# Ranking antibody Fv variants against a DUF4304 protein

The target was a DUF4304 domain-containing protein from the Parcubacteria group.

Target sequence: MTFRINNLNYNLTELVRRLGYRPIGYTPQNELNCVRPLGGDYPRFHIYLKEDPRIITFNIHLDQKKPSYEGTAAHAGDYESDAVKQEVEWLKKVIYESA

Starting Fv: VH: QVQLVQSGAEVKKPGSSVKVSCKASGGSFDFSVFSWVRQAPGQGLEYLGWIFPMYGQTKYNEKFKGRVTITADKSTSTAYMELSSLRSEDTAVYYCAREIYPDDPSKPSEEYWGQGTMVTVSS VL: DVVMTQSPLSLPVTLGQPASISCRSSQSLVNILGVSFLYWFQQRPGQSPRRLIYKASNRDSGVPDRFSGSGSGTDFTLKISRVEAEDVGVYYCMQIRHNPFTFGQGTKLEIK

The two are predicted to dock like this:
Amino acid sequence: MTFRINNLNYNLTELVRRLGYRPIGYTPQNELNCVRPLGGDYPRFHIYLKEDPRIITFNIHLDQKKPSYEGTAAHAGDYESDAVKQEVEWLKKVIYESA
Amino acid sequence: QVQLVQSGAEVKKPGSSVKVSCKASGGSFDFSVFSWVRQAPGQGLEYLGWIFPMYGQTKYNEKFKGRVTITADKSTSTAYMELSSLRSEDTAVYYCAREIYPDDPSKPSEEYWGQGTMVTVSS
Amino acid sequence: DVVMTQSPLSLPVTLGQPASISCRSSQSLVNILGVSFLYWFQQRPGQSPRRLIYKASNRDSGVPDRFSGSGSGTDFTLKISRVEAEDVGVYYCMQIRHNPFTFGQGTKLEIK
């Protein structure tokens, strides 16, 4: 799921840490790669931040453990979609109230 | 087709205000950033500020110290720039520019400019 | 404010020859992701500016491949491999890393 905020010259590392996320690296597409585990290593929220001069783009996904050989048909989309929507609304709220 | 159409030329006295409009057609208004840039006669370009209409957030060039107000009206797809306490040195062509961010973040943004609005400040 | 310094300010070029415009920033324009926040614009006589290059080296849609941008951090270059008559105009670099955003002085490209 993708959403955007105004870039008010944020320090991206400080921004994601304030949001409870831990940077884990950079992508070849020049994105900041961050995770927020929900208890154990998985499930976890995974965000990619792309910085433009006036806009920061968040691309967010919920990482679950890779399915086992029998679990590959499990439909995580509906639960993942609801959880991702809630996280997006929370992220927007925290960012918007801090600006 | 994406277009930006600005309001017509204005002649103003020092100390007055001017409000320039920029009507956008085409593209997503919510995923657009509108900027205002001016160019005095025979001079280069000077950035005034920007607005992200989705959240109504603005950023201004502090050189203008609160003389510039940038707004947007989502219902009419129109951005506005108001400059108050006009001086002769504010005589310039005022441009609006729009940067459209596509839904696919792997695709580049697109940038469009209005035709410009001449504002003349004379006593 | 970040000062953007272009060189040369006037650039007469023979048709079909290469052209090169330098832009130097008083502060680094690179972010922690390695992206340089520099745009190049063309303003043809009597027209509004048009963005040619974004993020230092990426051509906008519809920009001929004879235009190329390079550089990172503080030193940037716009090159035209083979100048055409339609290339006449003023070229501006613009930094968009630090508020307020600032332009270079412009480089007037003329055919001679």
């Amino acid at each position: 799921m993708t959403f955007r905020i105004n870039n008010l010259n944020y320090n991206l590392t400080e921004l994601v840490r304030r949001l409870g996320y831990r940077p884990i690296g950079y992508t070849p597409q020049n994105e900041l790669n961050c995770v927020r585990p929900l208890g154990g290593d998985y499930p976890r929220f995974h965000i990619y931040l792309k910085e433009d001069p006036r806009i920061i783009t968040f691309n967010i996904h919920l990482d679950q453990k890779k399915p086992s050989y029998e679990g590959t048909a499990a439909h995580a989309g509906d639960y993942e979609s609801d959880a991702v929507k809630q996280e997006v609304e929370w992220l927007k709220k925290v960012i918007y109230e801090s600006a | 087709q994406v277009q930006l159409v600005q309001s017509g030329a204005e002649v103003k006295k020092p100390g007055s205000s001017v409000k320039v409009s920029c009507k956008a057609s085409g593209g997503s208004f919510d995923f657009s950033v509108f900027s205002w840039v001016r160019q005095a006669p025979g001079q280069g370009l000077e950035y005034l500020g920007w607005i992200f209409p989705m959240y109504g957030q603005t950023k201004y060039n502090e050189k203008f110290k609160g003389r510039v107000t940038i707004t947007a009206d989502k219902s009419t797809s129109t951005a506005y720039m108001e400059l108050s306490s006009l001086r002769s040195e504010d005589t310039a062509v005022y441009y609006c520019a729009r940067e459209i961010y596509p839904d696919d973040p792997s695709k580049p943004s697109e940038e469009y400019w209005g035709q410009g609005t001449m504002v003349t400040v004379s006593s | 404010d970040v000062v953007m310094t272009q060189s040369p300010l006037s650039l007469p070029v023979t048709l079909g020859q290469p052209a090169s415009i330098s832009c130097r920033s008083s502060q680094s324009l690179v972010n922690i992701l390695g992206v340089s926040f520099l745009y190049w614009f063309q303003q043809r006589p009597g027209q509004s500016p048009r963005r040619l290059i974004y993020k230092a080296s990426n051509r906008d849609s519809g920009v001929p491949d004879r235009f190329s941008g390079s550089g990172s951090g503080t030193d940037f270059t716009l090159k035209i491999s083979r100048v055409e008559a339609e290339d006449v105009g003023v070229y501006y670099c613009m930094q968009i890393r630090h508020n307020p955003f600032t332009f270079g002085q412009g480089t007037k490209l003329e055919i001679k």

The site centred on the target's Lys50 to Ile55 stretch, a loop with its flanking strands, and on nearby Arg4 and Asn6. Binder residues are marked HC (heavy chain) or LC (light chain), unmarked residues are the target's, and numbering runs sequentially along each chain. All structures and binding outcomes here were computed, not measured. The starting Fv served as the first lead.

## 1. LC p.Phe37Tyr

Adding a hydroxyl to LC Phe37 gave a design that ranked worse than the start. This CDR-L1 ring had rested against Glu51, Asp52 and Pro53. The variant could not be placed reliably, so crowding by the hydroxyl is only a guess.

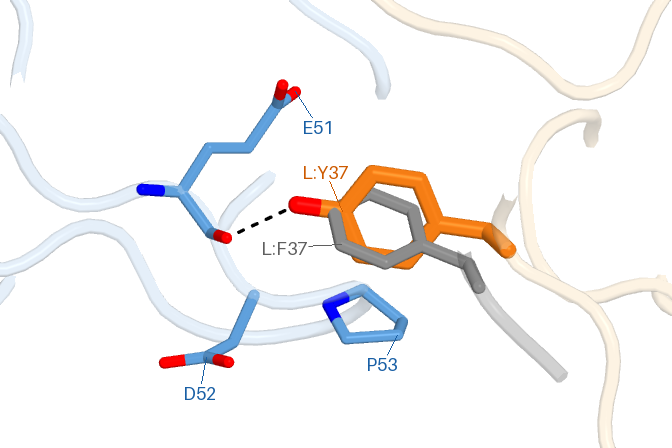
LC p.Phe37Tyr, with the old side chain gray, the new one orange, and target Glu51, Asp52 and Pro53 blue. Throughout, dashed lines are the polar contacts of just the one model drawn; the discussion ignores those that don't recur across predictions.

## 2. LC p.Phe37Leu

Leucine at the same position was predicted to be damaging, and its binding geometry was uncertain. It remained hydrophobic but lacked the flat ring. Taken with the tyrosine result, this suggested that the surface around Pro53 preferred phenylalanine's particular shape.

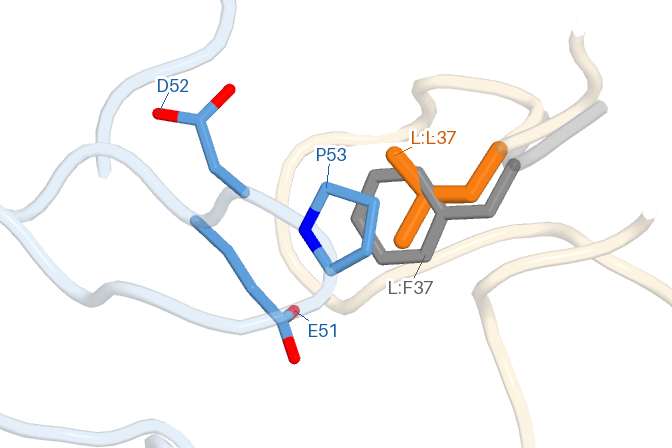
LC p.Phe37Leu overlaid on the lead's pose, beside target Glu51, Asp52 and Pro53.

## 3. HC p.Tyr55Phe, HC p.Tyr101Leu and HC p.Asp103Thr

Together, these changes made binding less likely, by the model. HC Tyr55 had hydrogen-bonded to the Arg4 backbone and leaned on Tyr96, HC Tyr101 had covered Arg4, Asp52 and Ile55, and HC Asp103 had only grazed Thr2 and Arg4. No dependable complex emerged, and this design alone could not apportion blame.

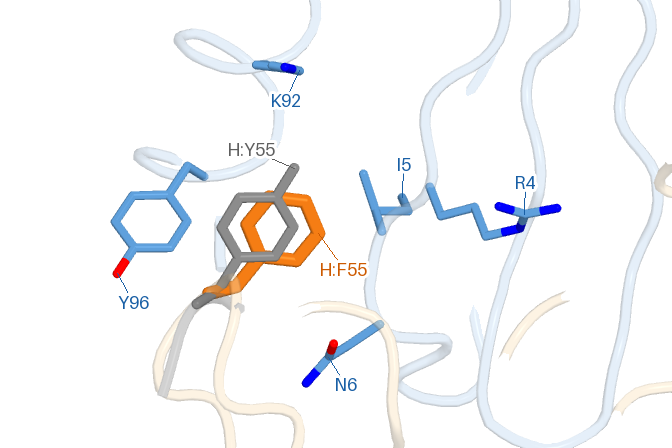
HC p.Tyr55Phe overlaid on the lead's pose, near target Arg4 and Tyr96.

## 4. HC p.Ser35Val

Replacing this CDR-H1 serine with valine was expected to reduce affinity. HC Ser35 had hydrogen-bonded to Arg54, as had framework HC Tyr47. The new arrangement was unresolved, but valine has no hydroxyl and probably deprived the arginine of a polar partner.

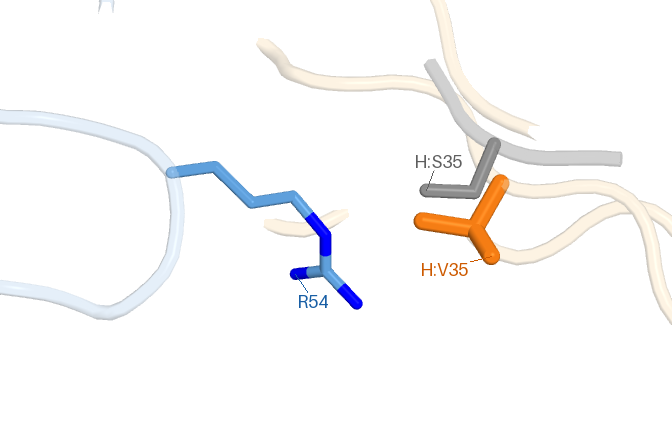
HC p.Ser35Val beside target Arg54.

## 5. LC p.Leu33Val

Shortening LC Leu33 to valine was predicted to be tolerated, without displacing the current lead. The CDR-L1 leucine had touched Leu12, Tyr26, Asn30, Glu31 and Leu32. Valine retained Tyr26, Asn30 and Leu32, apparently enough of this partly hydrophobic patch.

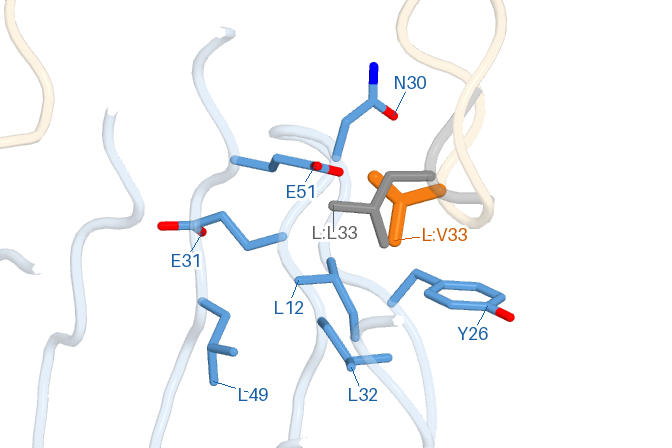
LC p.Leu33Val among target residues including Tyr26, Asn30 and Leu32.

## 6. HC p.Asp103Leu

Exchanging this CDR-H3 aspartate for leucine left the ranking about level, and the change was not kept. Both side chains merely brushed Thr2 and Arg4, which may explain why removing the charge mattered so little.

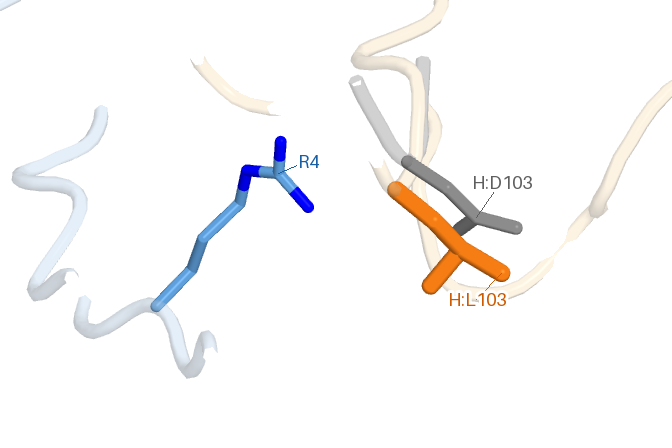
HC p.Asp103Leu near target Arg4.

## 7. LC p.Val35Thr

With threonine replacing LC Val35, the design ranked below the current lead. Valine had sat against Asn30, while the variant had no trustworthy placement. The side chains are similar in shape, so trading a methyl for a hydroxyl may have spoiled a nonpolar contact.

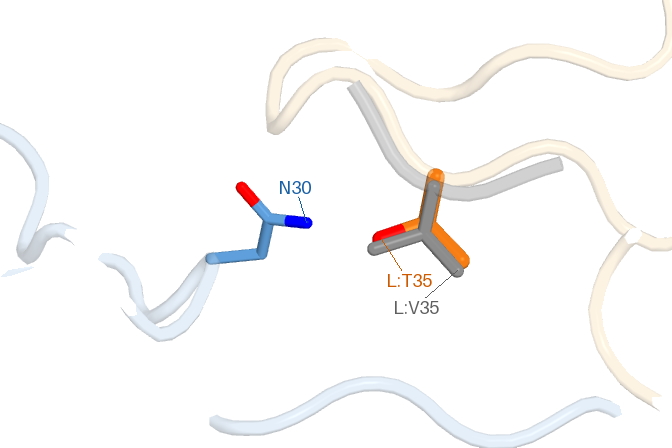
LC p.Val35Thr beside target Asn30.

## 8. HC p.Gln57Asn, LC p.Ile32Val and LC p.Phe37Asn

This combination was predicted to be damaging. HC Gln57 had hydrogen-bonded to Asn6, LC Ile32 had skimmed Leu12, Thr13 and Tyr26, and LC Phe37 had lain along Glu51 to Pro53. The model gave no convincing complex. Losing the ring was a plausible cause given design 2, although the shorter amide might also have fallen short of Asn6.

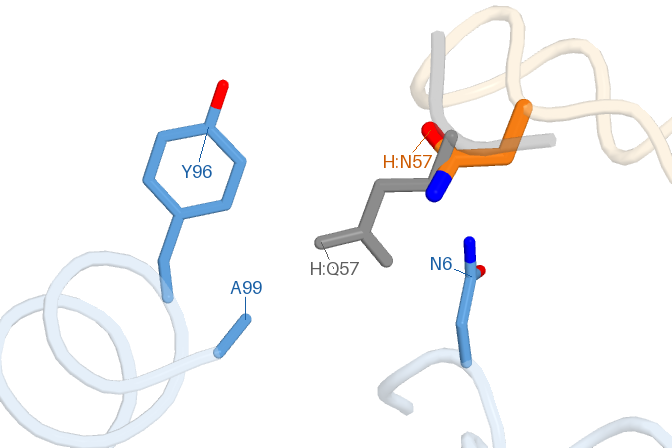
HC p.Gln57Asn with target Asn6, Tyr96 and Ala99.

## 9. LC p.Ile96Val

Trimming LC Ile96 to valine ranked far better, and this design became the current lead. Either residue at this CDR-L3 position contacted Pro53, but with valine, LC Phe101 reached the proline too. Removing a methyl group may have let the loop settle more snugly, though that modest contact difference did not fully explain so large a gain.

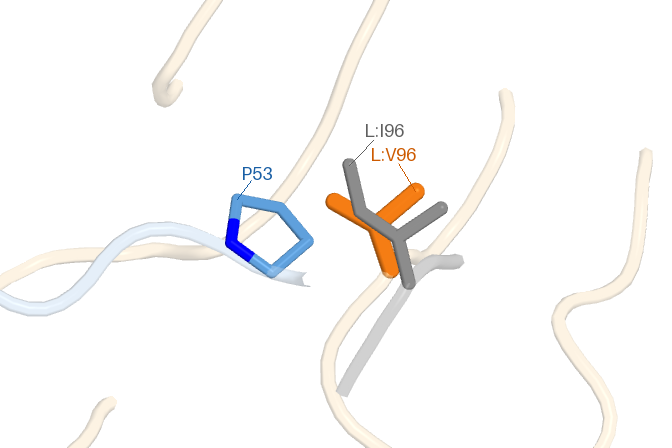
LC p.Ile96Val beside target Pro53.

## 10. HC p.Tyr55Phe

On its own, phenylalanine at HC position 55 was expected to reduce affinity relative to the current lead. The CDR-H2 ring still met Tyr96, but the hydrogen bond to the Arg4 backbone disappeared with the hydroxyl. In this background, nothing seemed to compensate.

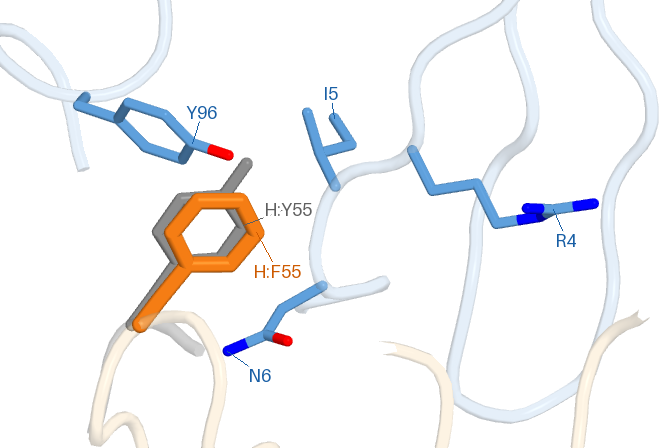
HC p.Tyr55Phe with target Arg4, Ile5, Asn6 and Tyr96.

## 11. LC p.Asn99Phe

Swapping LC Asn99 for phenylalanine made binding about equally likely, by the model, so the current lead stayed. Neither residue engaged the target consistently, and the added ring presumably had nothing to bury itself against.

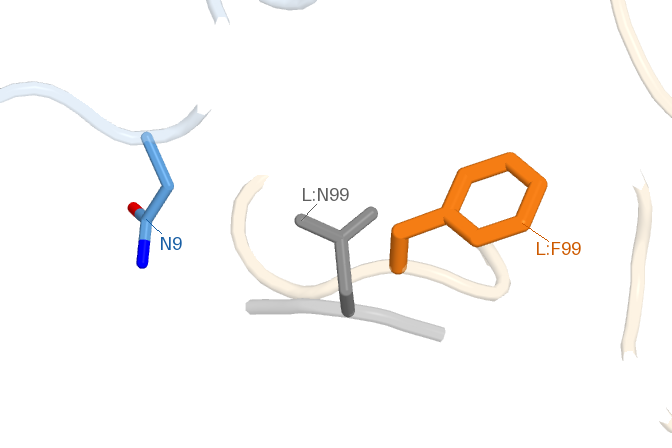
LC p.Asn99Phe shown with target Asn9.

## 12. HC p.Tyr55Ser, LC p.Leu33Lys and LC p.Val96Ile

The design carrying these changes ranked far worse. Serine removed the ring that had met Tyr96, lysine put a charge where leucine had faced Tyr26 and Leu32, and isoleucine reversed design 9. That reversal probably contributed, but without a reliable structure or separate tests, the other changes' shares stayed unknown.

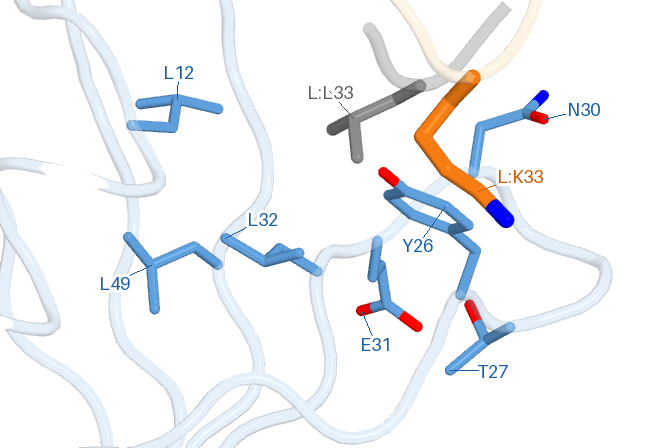
LC p.Leu33Lys overlaid on the lead's pose, near target Tyr26, Asn30 and Leu32.

## 13. HC p.Phe31Asn

Asparagine in place of HC Phe31 was predicted to be advantageous, and it joined LC Val96 in the current lead. The CDR-H1 phenylalanine had made no lasting target contact, whereas asparagine lightly touched Arg4. Elsewhere, HC Gln57 gained a backbone hydrogen bond to Asn6, while LC Arg51 came near the similarly charged Arg54. The benefit may therefore have been indirect, from a shift in how the loops sat.

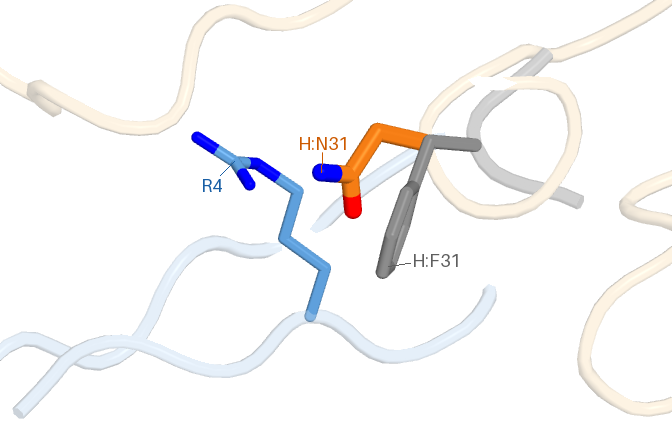
HC p.Phe31Asn near target Arg4.

## 14. HC p.Trp50Asp, HC p.Tyr55Phe and LC p.Val96Met

These changes were jointly expected to enhance affinity, and all were carried into the current lead. HC Trp50 had contacted Asn6 and Arg54; the smaller aspartate touched only Arg54, whose charge it complemented, although no salt bridge between them was modelled. LC Met96 kept Pro53 and extended to Arg54. HC Phe55 gave up the Arg4 backbone bond but nestled against Ile5, Lys92, Ile95 and Tyr96.

Other contacts shifted too. HC Lys59 gained hydrogen bonds to the Asn7 and Pro53 backbones, LC Ile32 took over Leu12 from LC Leu33, HC Gln57 lost its side-chain bond to Asn6, and LC Arg51 no longer sat close to Arg54. Because HC p.Tyr55Phe alone had ranked worse, its broader packing probably depended on the new background. No single change could be credited.

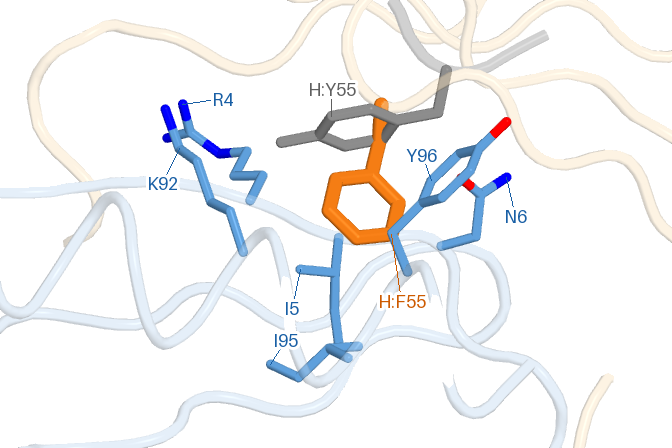
HC p.Tyr55Phe among target residues including Ile5, Lys92, Ile95 and Tyr96.

## 15. HC p.Val33Ile, HC p.Tyr101Asn and HC p.Asp103Gly

By the model, this design was less likely to bind than the current lead. HC Ile33 kept valine's contact with Arg54 but lost Ile55. HC Asn101 scarcely reached Arg4, where tyrosine had spanned Arg4, Asp52 and Ile55. HC Ser35 also lost its bond to Arg54, and HC Phe52 left Arg4 and Ile5. New hydrogen bonds, from the HC Gly103 backbone to Thr57 and from HC Asn31 to Arg4, apparently could not offset those losses.

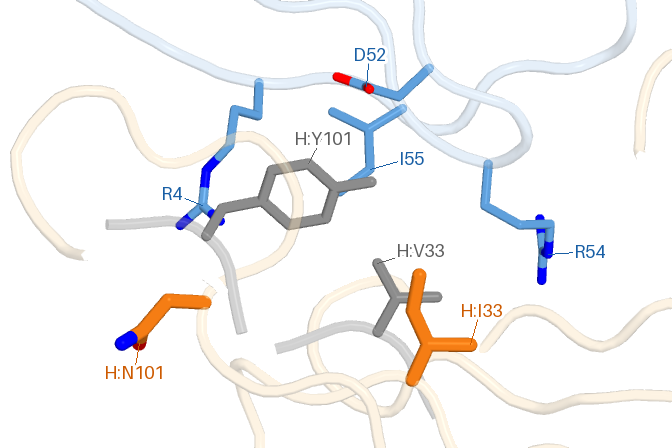
HC p.Val33Ile and HC p.Tyr101Asn with target Arg4, Asp52, Arg54 and Ile55.

## What this target wants from a binder

Design 14 was the best overall and ranked far better than the start. It carried HC p.Phe31Asn, HC p.Trp50Asp, HC p.Tyr55Phe and LC p.Ile96Met.

Final Fv: VH: QVQLVQSGAEVKKPGSSVKVSCKASGGSFDNSVFSWVRQAPGQGLEYLGDIFPMFGQTKYNEKFKGRVTITADKSTSTAYMELSSLRSEDTAVYYCAREIYPDDPSKPSEEYWGQGTMVTVSS VL: DVVMTQSPLSLPVTLGQPASISCRSSQSLVNILGVSFLYWFQQRPGQSPRRLIYKASNRDSGVPDRFSGSGSGTDFTLKISRVEAEDVGVYYCMQMRHNPFTFGQGTKLEIK

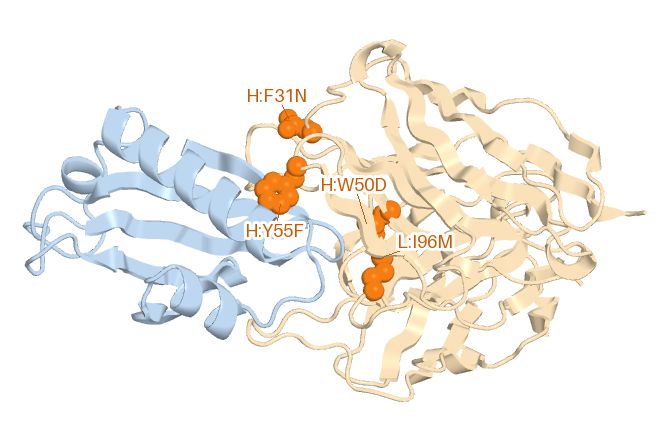
The final complex, with the target pale blue, the binder pale orange and side chains differing from the start as orange spheres.

The predictions favored polar and acidic partners around Arg54: hydrogen bonds from HC Ser35 and HC Tyr47, salt bridges from HC Glu99 and HC Glu111, and HC Asp50 alongside. Glu51 and Asp52 paired with basic LC Arg97 and LC Lys55, respectively.

They also favored hydrophobic cover for Pro53 from LC Phe37, LC Phe101 and LC position 96, where valine ranked above isoleucine and methionine featured in the best combination. Aromatic HC Phe52 and HC Tyr101 covered Arg4 and Ile55. HC position 55 suited a ring against Tyr96, with phenylalanine favored only alongside design 14's other changes.

By these predictions, avoid replacing LC Phe37, removing the HC Ser35 hydroxyl or making LC Val35 polar. Be cautious about shrinking HC Tyr101, though that was tested only in combinations. Extra hydrophobic bulk at peripheral HC position 103 or LC position 99 brought no predicted gain.